The target was a MIP18 family-like domain-containing protein from Bacteroidota, possibly a single domain of it, and the binder was an antibody Fv. The effects reported here are plausible but untested, since structures and outcomes alike were computed rather than measured.

Target sequence: MNTIFDLAQRITKVEHPYIKNSLTNLGIVTDIDLEDDLVQLEFVWPFPNIPIREELIASIENVVNDLGFKLSFTERIMTPQEKNEFLVLEKSGWKGKPKA

Starting Fv: VH: QVQLVQSGAEVKKPGSSVKVSCKASGGSISDFSIGWVRQAPGQGLEWVGSVFPKFGSTNYARKFQGRVTITADKSSNIAYMELTSLRFEDTAVYYCARDDPSRREGLFFLWANAMDVWGQGTTVTVSS VL: QSALTQPPSASGSPGQSVTISCTGTYNDIGLYNSVSWYQQHAGKVPKLMIFEVNKRLSGVPDRFSGSKSGNTASLTVSGLQAEDEADYYCSSYDLDESELVFGGGTKLTVL

The site combined target loops, including Tyr18, Pro46 to Ile52 and Trp94, with helical residues such as Lys83, Phe86, Leu87 and Glu90. Binder residues are marked HC (heavy chain) or LC (light chain) and numbered sequentially along each chain; unmarked residues belong to the target. Each candidate was compared with its parent, the best design so far.

The first candidate, HC E105A/W111L with LC Y32L, was predicted to destabilize the complex severely. In the parent, HC Glu105 lay against Trp94, HC Trp111 covered Pro51 and hydrogen-bonded to the Asn49 backbone, and LC Tyr32 rested on Leu87 while bonding to Glu90. Leucine can form neither side-chain bond, which may explain why no reliable pose emerged.

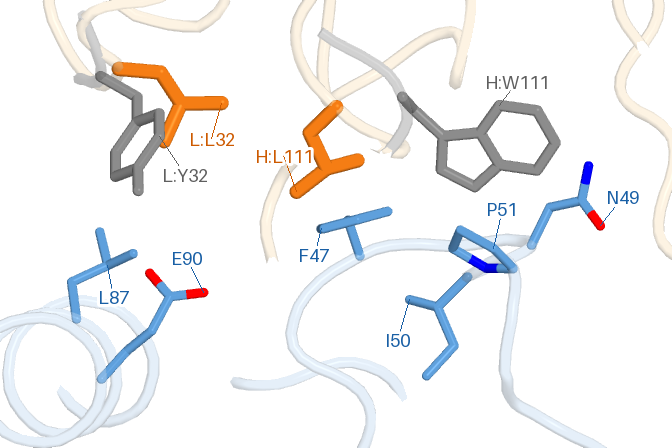
HC W111L and LC Y32L laid onto the parent's pose near Asn49, Pro51, Leu87 and Glu90, with old side chains gray, new ones orange and target residues blue. Only one of the repeated predictions is pictured each time, with dashes for its possible hydrogen bonds; some don't hold up in repeat predictions, and the text doesn't count them.

HC F55H/N59D was predicted to be strongly deleterious. HC Phe55 had contacted Tyr18, Pro51 and Ile52, and HC Asn59 had hydrogen-bonded to Asn49. Histidine is more polar than phenylalanine, and aspartate trades an amide donor for a charge. Either could have mattered, but the binding mode was too uncertain to tell.

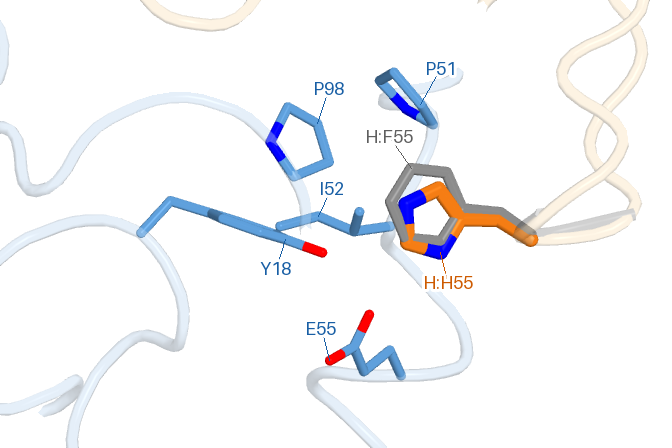
HC F55H laid onto the parent's pose beside Tyr18, Pro51 and Ile52.

HC F52W/L107M was predicted to boost binding and became the parent. HC Trp52 reached Pro51, where phenylalanine had made no steady contact, and the HC Arg104 backbone gained a hydrogen bond to Trp94. These gains apparently outweighed a loss: HC Leu107 had packed against Phe86 and bonded through its backbone to Glu90, whereas methionine only grazed Glu90 and Trp94.

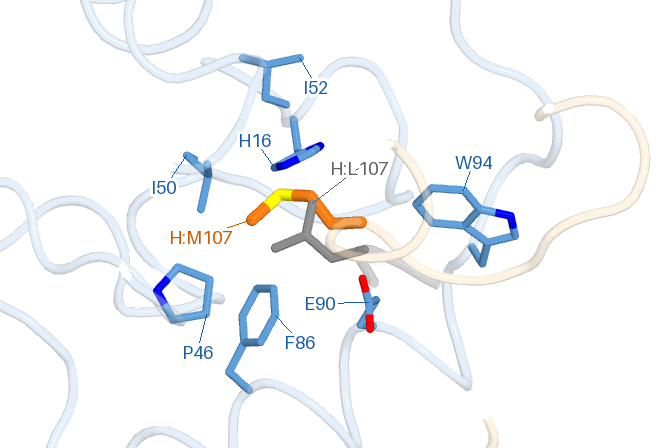
HC L107M near Phe86, Glu90 and Trp94.

Combining the reversion HC M107L with LC L31Q was predicted to be neutral, and the parent was retained. HC Leu107 met Phe47 and Leu87 and recovered the Glu90 bond. However, polar LC Gln31 gave up leucine's packing on Lys83 and Leu87, and hydrogen bonds from HC Arg104 to Trp94 and LC Tyr26 to Asn84 disappeared. Gains and losses may have cancelled.

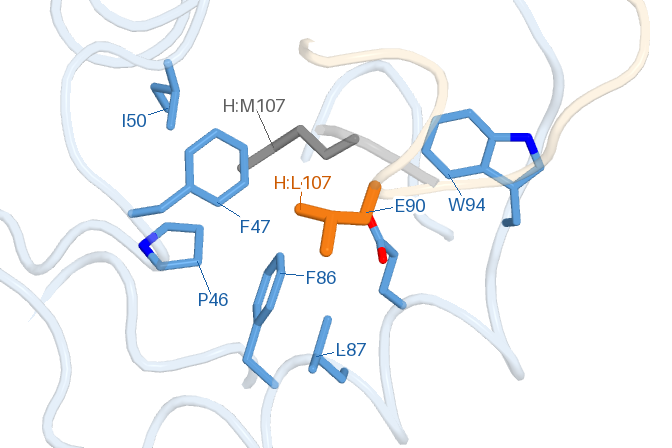
HC M107L near Phe47, Leu87 and Glu90.

HC S30N/F108I/N113T was predicted to stabilize the complex and was carried forward. HC Phe108 had lain on Phe47, whereas the branched, still hydrophobic isoleucine settled against Tyr18 and Trp94. HC Ser102 also reached Lys97. HC positions 30 and 113 made no steady contact before or after, so repacking was a plausible cause, although no mutation was tested alone.

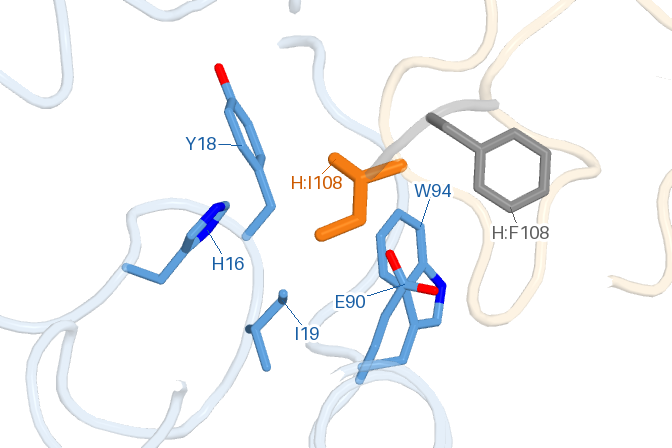
HC F108I near Tyr18 and Trp94, with the old binder laid onto the new pose.

For HC I108R/W111L with LC L95M, binding was predicted to diminish sharply. The mutations put a charge where HC Ile108 had met aromatic rings, removed the indole serving Asn49 and Pro51, and altered LC Leu95, which had rested on Phe47. The model could not place this candidate with confidence, leaving the cause open.

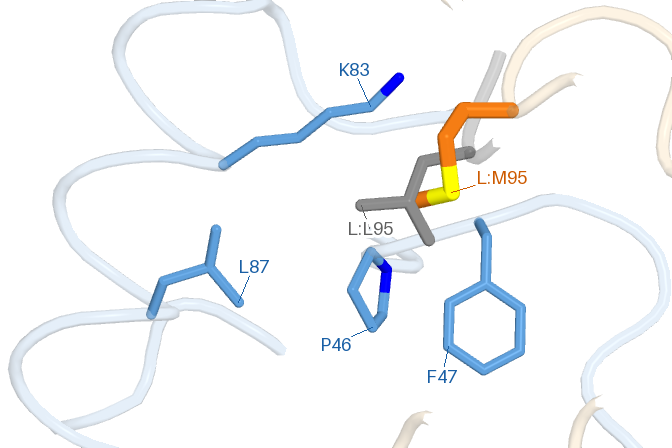
LC L95M near Pro46, Phe47, Lys83 and Leu87.

HC W52L/S57T with LC D96E was predicted to leave stability essentially unchanged and was not adopted. HC Leu52 only brushed Pro51, HC Thr57 kept serine's bond to the Pro51 backbone, and LC Glu96 lost aspartate's salt bridge to Lys83. The pose shifted, bringing HC Phe55 onto Glu55, HC Met107 onto Pro46 and HC Leu110 onto Tyr18. This perhaps offset further losses at Asn49, Asn84 and Leu87.

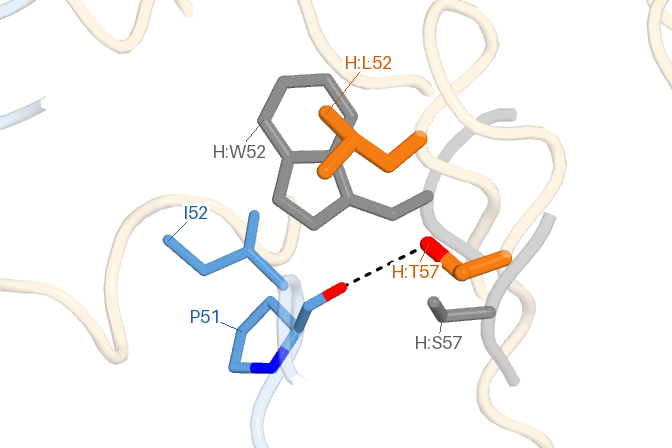
HC S57T and W52L beside Pro51 and Ile52.

A large destabilization was predicted for HC S57V/L110F. Valine lacks the hydroxyl with which HC Ser57 could bond to the Pro51 backbone, and phenylalanine may have been too bulky where HC Leu110 had met Phe47. Without a dependable pose, both explanations remained tentative.

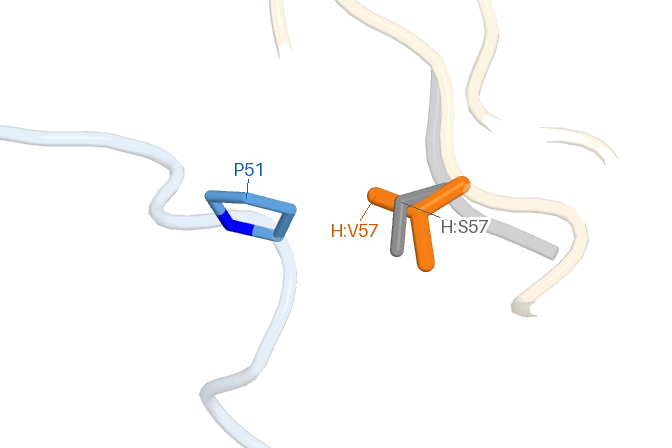
HC S57V laid onto the parent's pose beside Pro51.

HC W52L/F109L with LC D96E was predicted to be beneficial and became the parent. HC Leu52 maintained packing on Pro51, although HC Leu109 lost phenylalanine's contact with Ile52 and the Lys83 salt bridge again broke. The pose shifted with the same gains at Glu55, Pro46 and Tyr18, while hydrogen bonds from HC Thr58 to Asn49 and LC Tyr26 to Asn84 were lost. Relative to the similar, neutral candidate, this one kept HC Ser57 and shrank HC residue 109, so either difference could have mattered.

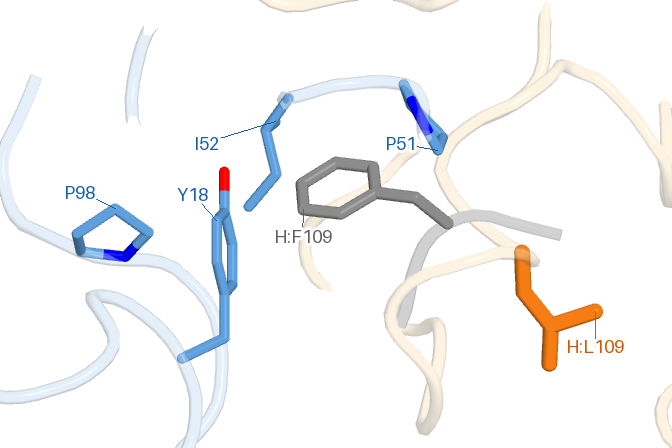
HC F109L near Tyr18, Pro51 and Ile52.

HC F55I/T58Q/L110R was predicted to diminish binding greatly. HC Phe55 had contacted Ile52 and Glu55, HC Thr58 had only skimmed Asn49, and HC Leu110 had nestled among Tyr18, Pro51 and Ile52. Arginine probably suited that nonpolar patch poorly, although no credible pose was available to check this.

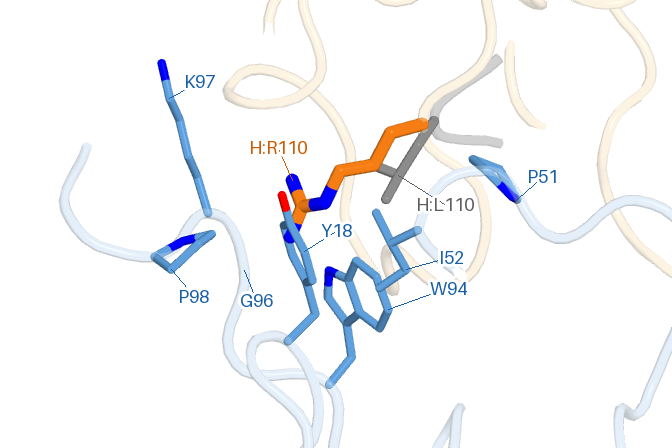
HC L110R laid onto the parent's pose near Tyr18, Pro51 and Ile52.

With HC L52F/M107R and LC R56L, the complex was predicted to be much less stable. HC Met107 had by now settled among His16, Pro46, Ile50, Ile52 and Phe86, with a backbone bond to Glu90. Arginine merely grazed Trp94, suggesting that this largely hydrophobic pocket rejected the charge. HC Phe52 still met Pro51, and LC position 56 remained out of contact. The pose shifted, adding contacts at Tyr18, Pro51 and Glu90 but separating HC Glu105 from Trp94.

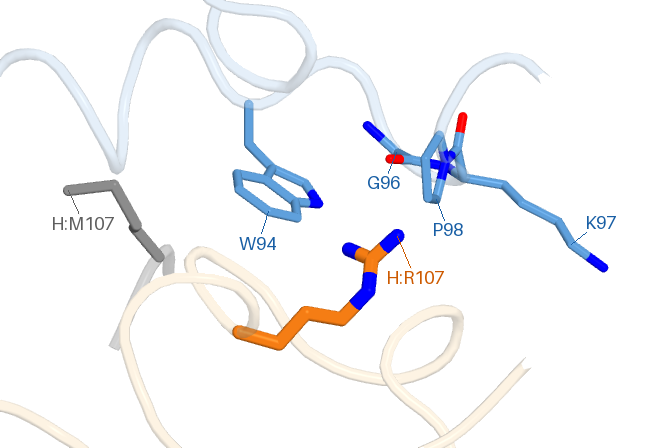
HC M107R near Trp94 and Lys97, with the old binder laid onto the new pose.

HC F55K/S57T was predicted to be neutral, so the parent stood. HC Lys55 lost phenylalanine's contacts with Ile52 and Glu55, and HC Thr57 touched Pro51 only lightly, without serine's hydrogen bond. The contacts did not explain why these losses were tolerated.

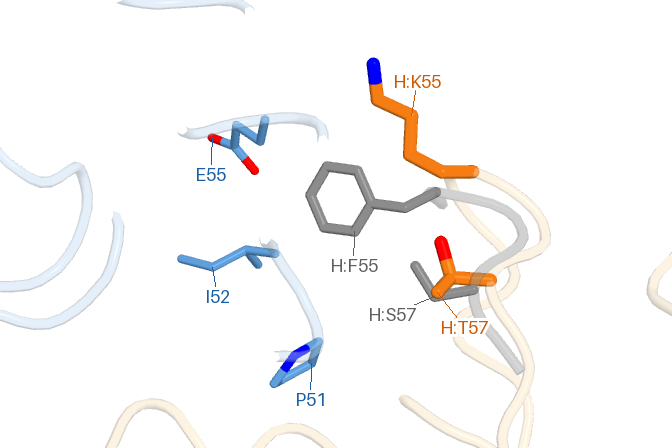
HC F55K and S57T near Pro51, Ile52 and Glu55.

HC L52I/N59Y was predicted to be highly deleterious. HC Ile52 still lay on Pro51, and HC Tyr59 replaced asparagine's bond to Asn49 with packing and a bond to its backbone. LC Ser98 also bonded to Asn49, but HC Met107 lost Pro46 and Ile52, and HC Phe55 exchanged Glu55 for Pro51. The bulkier tyrosine or the branching of isoleucine may have disturbed the neighboring fit.

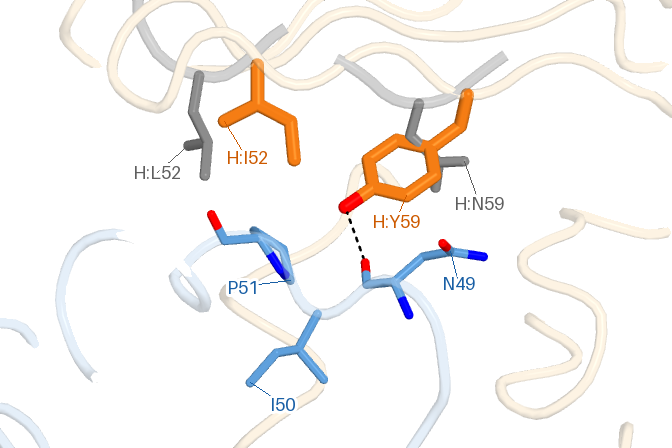
HC N59Y and L52I beside Asn49, Ile50 and Pro51.

LC E96I/S98W was predicted to destabilize the complex substantially. Both original residues had only brushed Pro48. LC Ile96 made no steady contact, while LC Trp98 covered Phe47 and Pro48 and bonded to the Pro48 backbone. HC Lys54 gained a bond to the Ala100 backbone, but HC Asn59 lost its bond to Asn49, a loss that the added contacts perhaps could not repay.

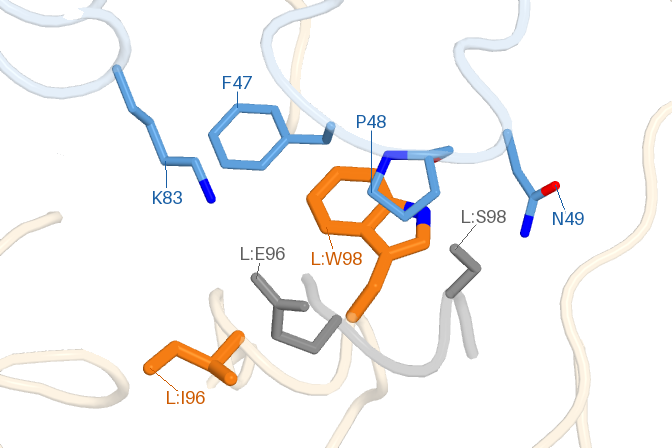
LC S98W and E96I near Phe47, Pro48 and Asn49.

For HC I108K/L109F with LC E96D, a steep fall in binding was predicted. HC Phe109 and LC Asp96 restored earlier residues at positions now making little or no contact, while lysine introduced a charge where HC Ile108 had come to rest on Phe47. That charge was a plausible cause, but the pose was unresolved and the reversions might also have conflicted with the shifted fit.

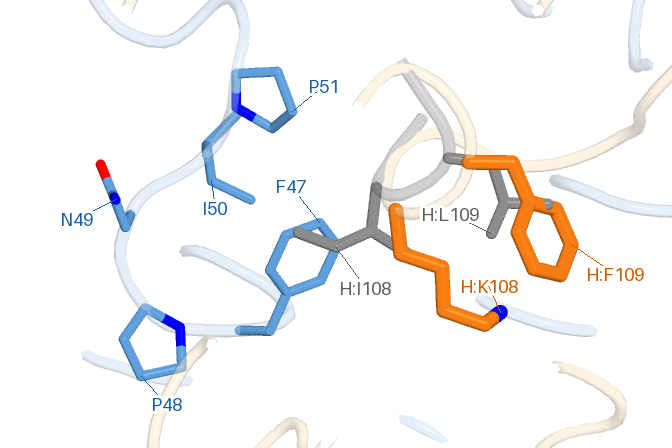
HC I108K and L109F laid onto the parent's pose near Phe47, Ile50 and Pro51.

The best design therefore carried HC S30N/F52L/L107M/F108I/F109L/N113T and LC D96E. Its interface was modelled with confidence, and it was predicted to bind far better than the starting Fv.

Final Fv: VH: QVQLVQSGAEVKKPGSSVKVSCKASGGSINDFSIGWVRQAPGQGLEWVGSVLPKFGSTNYARKFQGRVTITADKSSNIAYMELTSLRFEDTAVYYCARDDPSRREGMILLWATAMDVWGQGTTVTVSS VL: QSALTQPPSASGSPGQSVTISCTGTYNDIGLYNSVSWYQQHAGKVPKLMIFEVNKRLSGVPDRFSGSKSGNTASLTVSGLQAEDEADYYCSSYDLEESELVFGGGTKLTVL

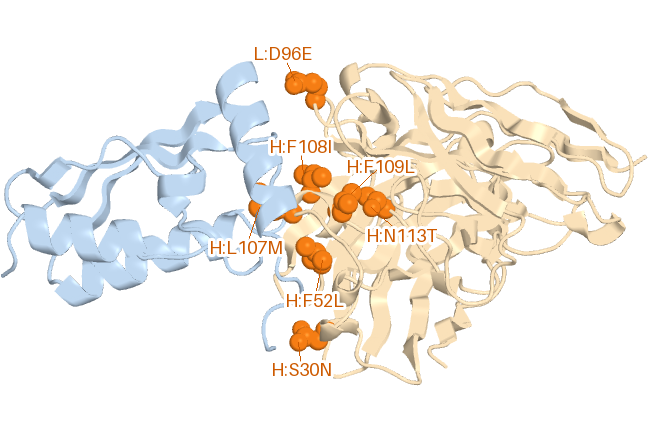
The final complex, with the target pale blue, the binder pale orange and side chains differing from the start as orange spheres.

Overall, the predictions favored a hydrophobic CDR-H3: methionine at HC 107 in the pocket around Pro46, Ile50 and Phe86, isoleucine at HC 108 on Phe47, and leucine at HC 110 against Tyr18, Pro51 and Ile52. Leucine at HC 52 and LC 95 added packing on Pro51 and Phe47, respectively. Hydrogen bonds came from HC Asn59 and HC Trp111 to Asn49, and from LC Tyr32 to Glu90, while HC 55 and the Lys83 salt bridge appeared more dispensable. Although mutations were always tested in combination, the predictions argued against positive charge at HC 107, 108 or 110, against replacing HC Trp111 with leucine, and against bulky aromatics at HC 59 or LC 98.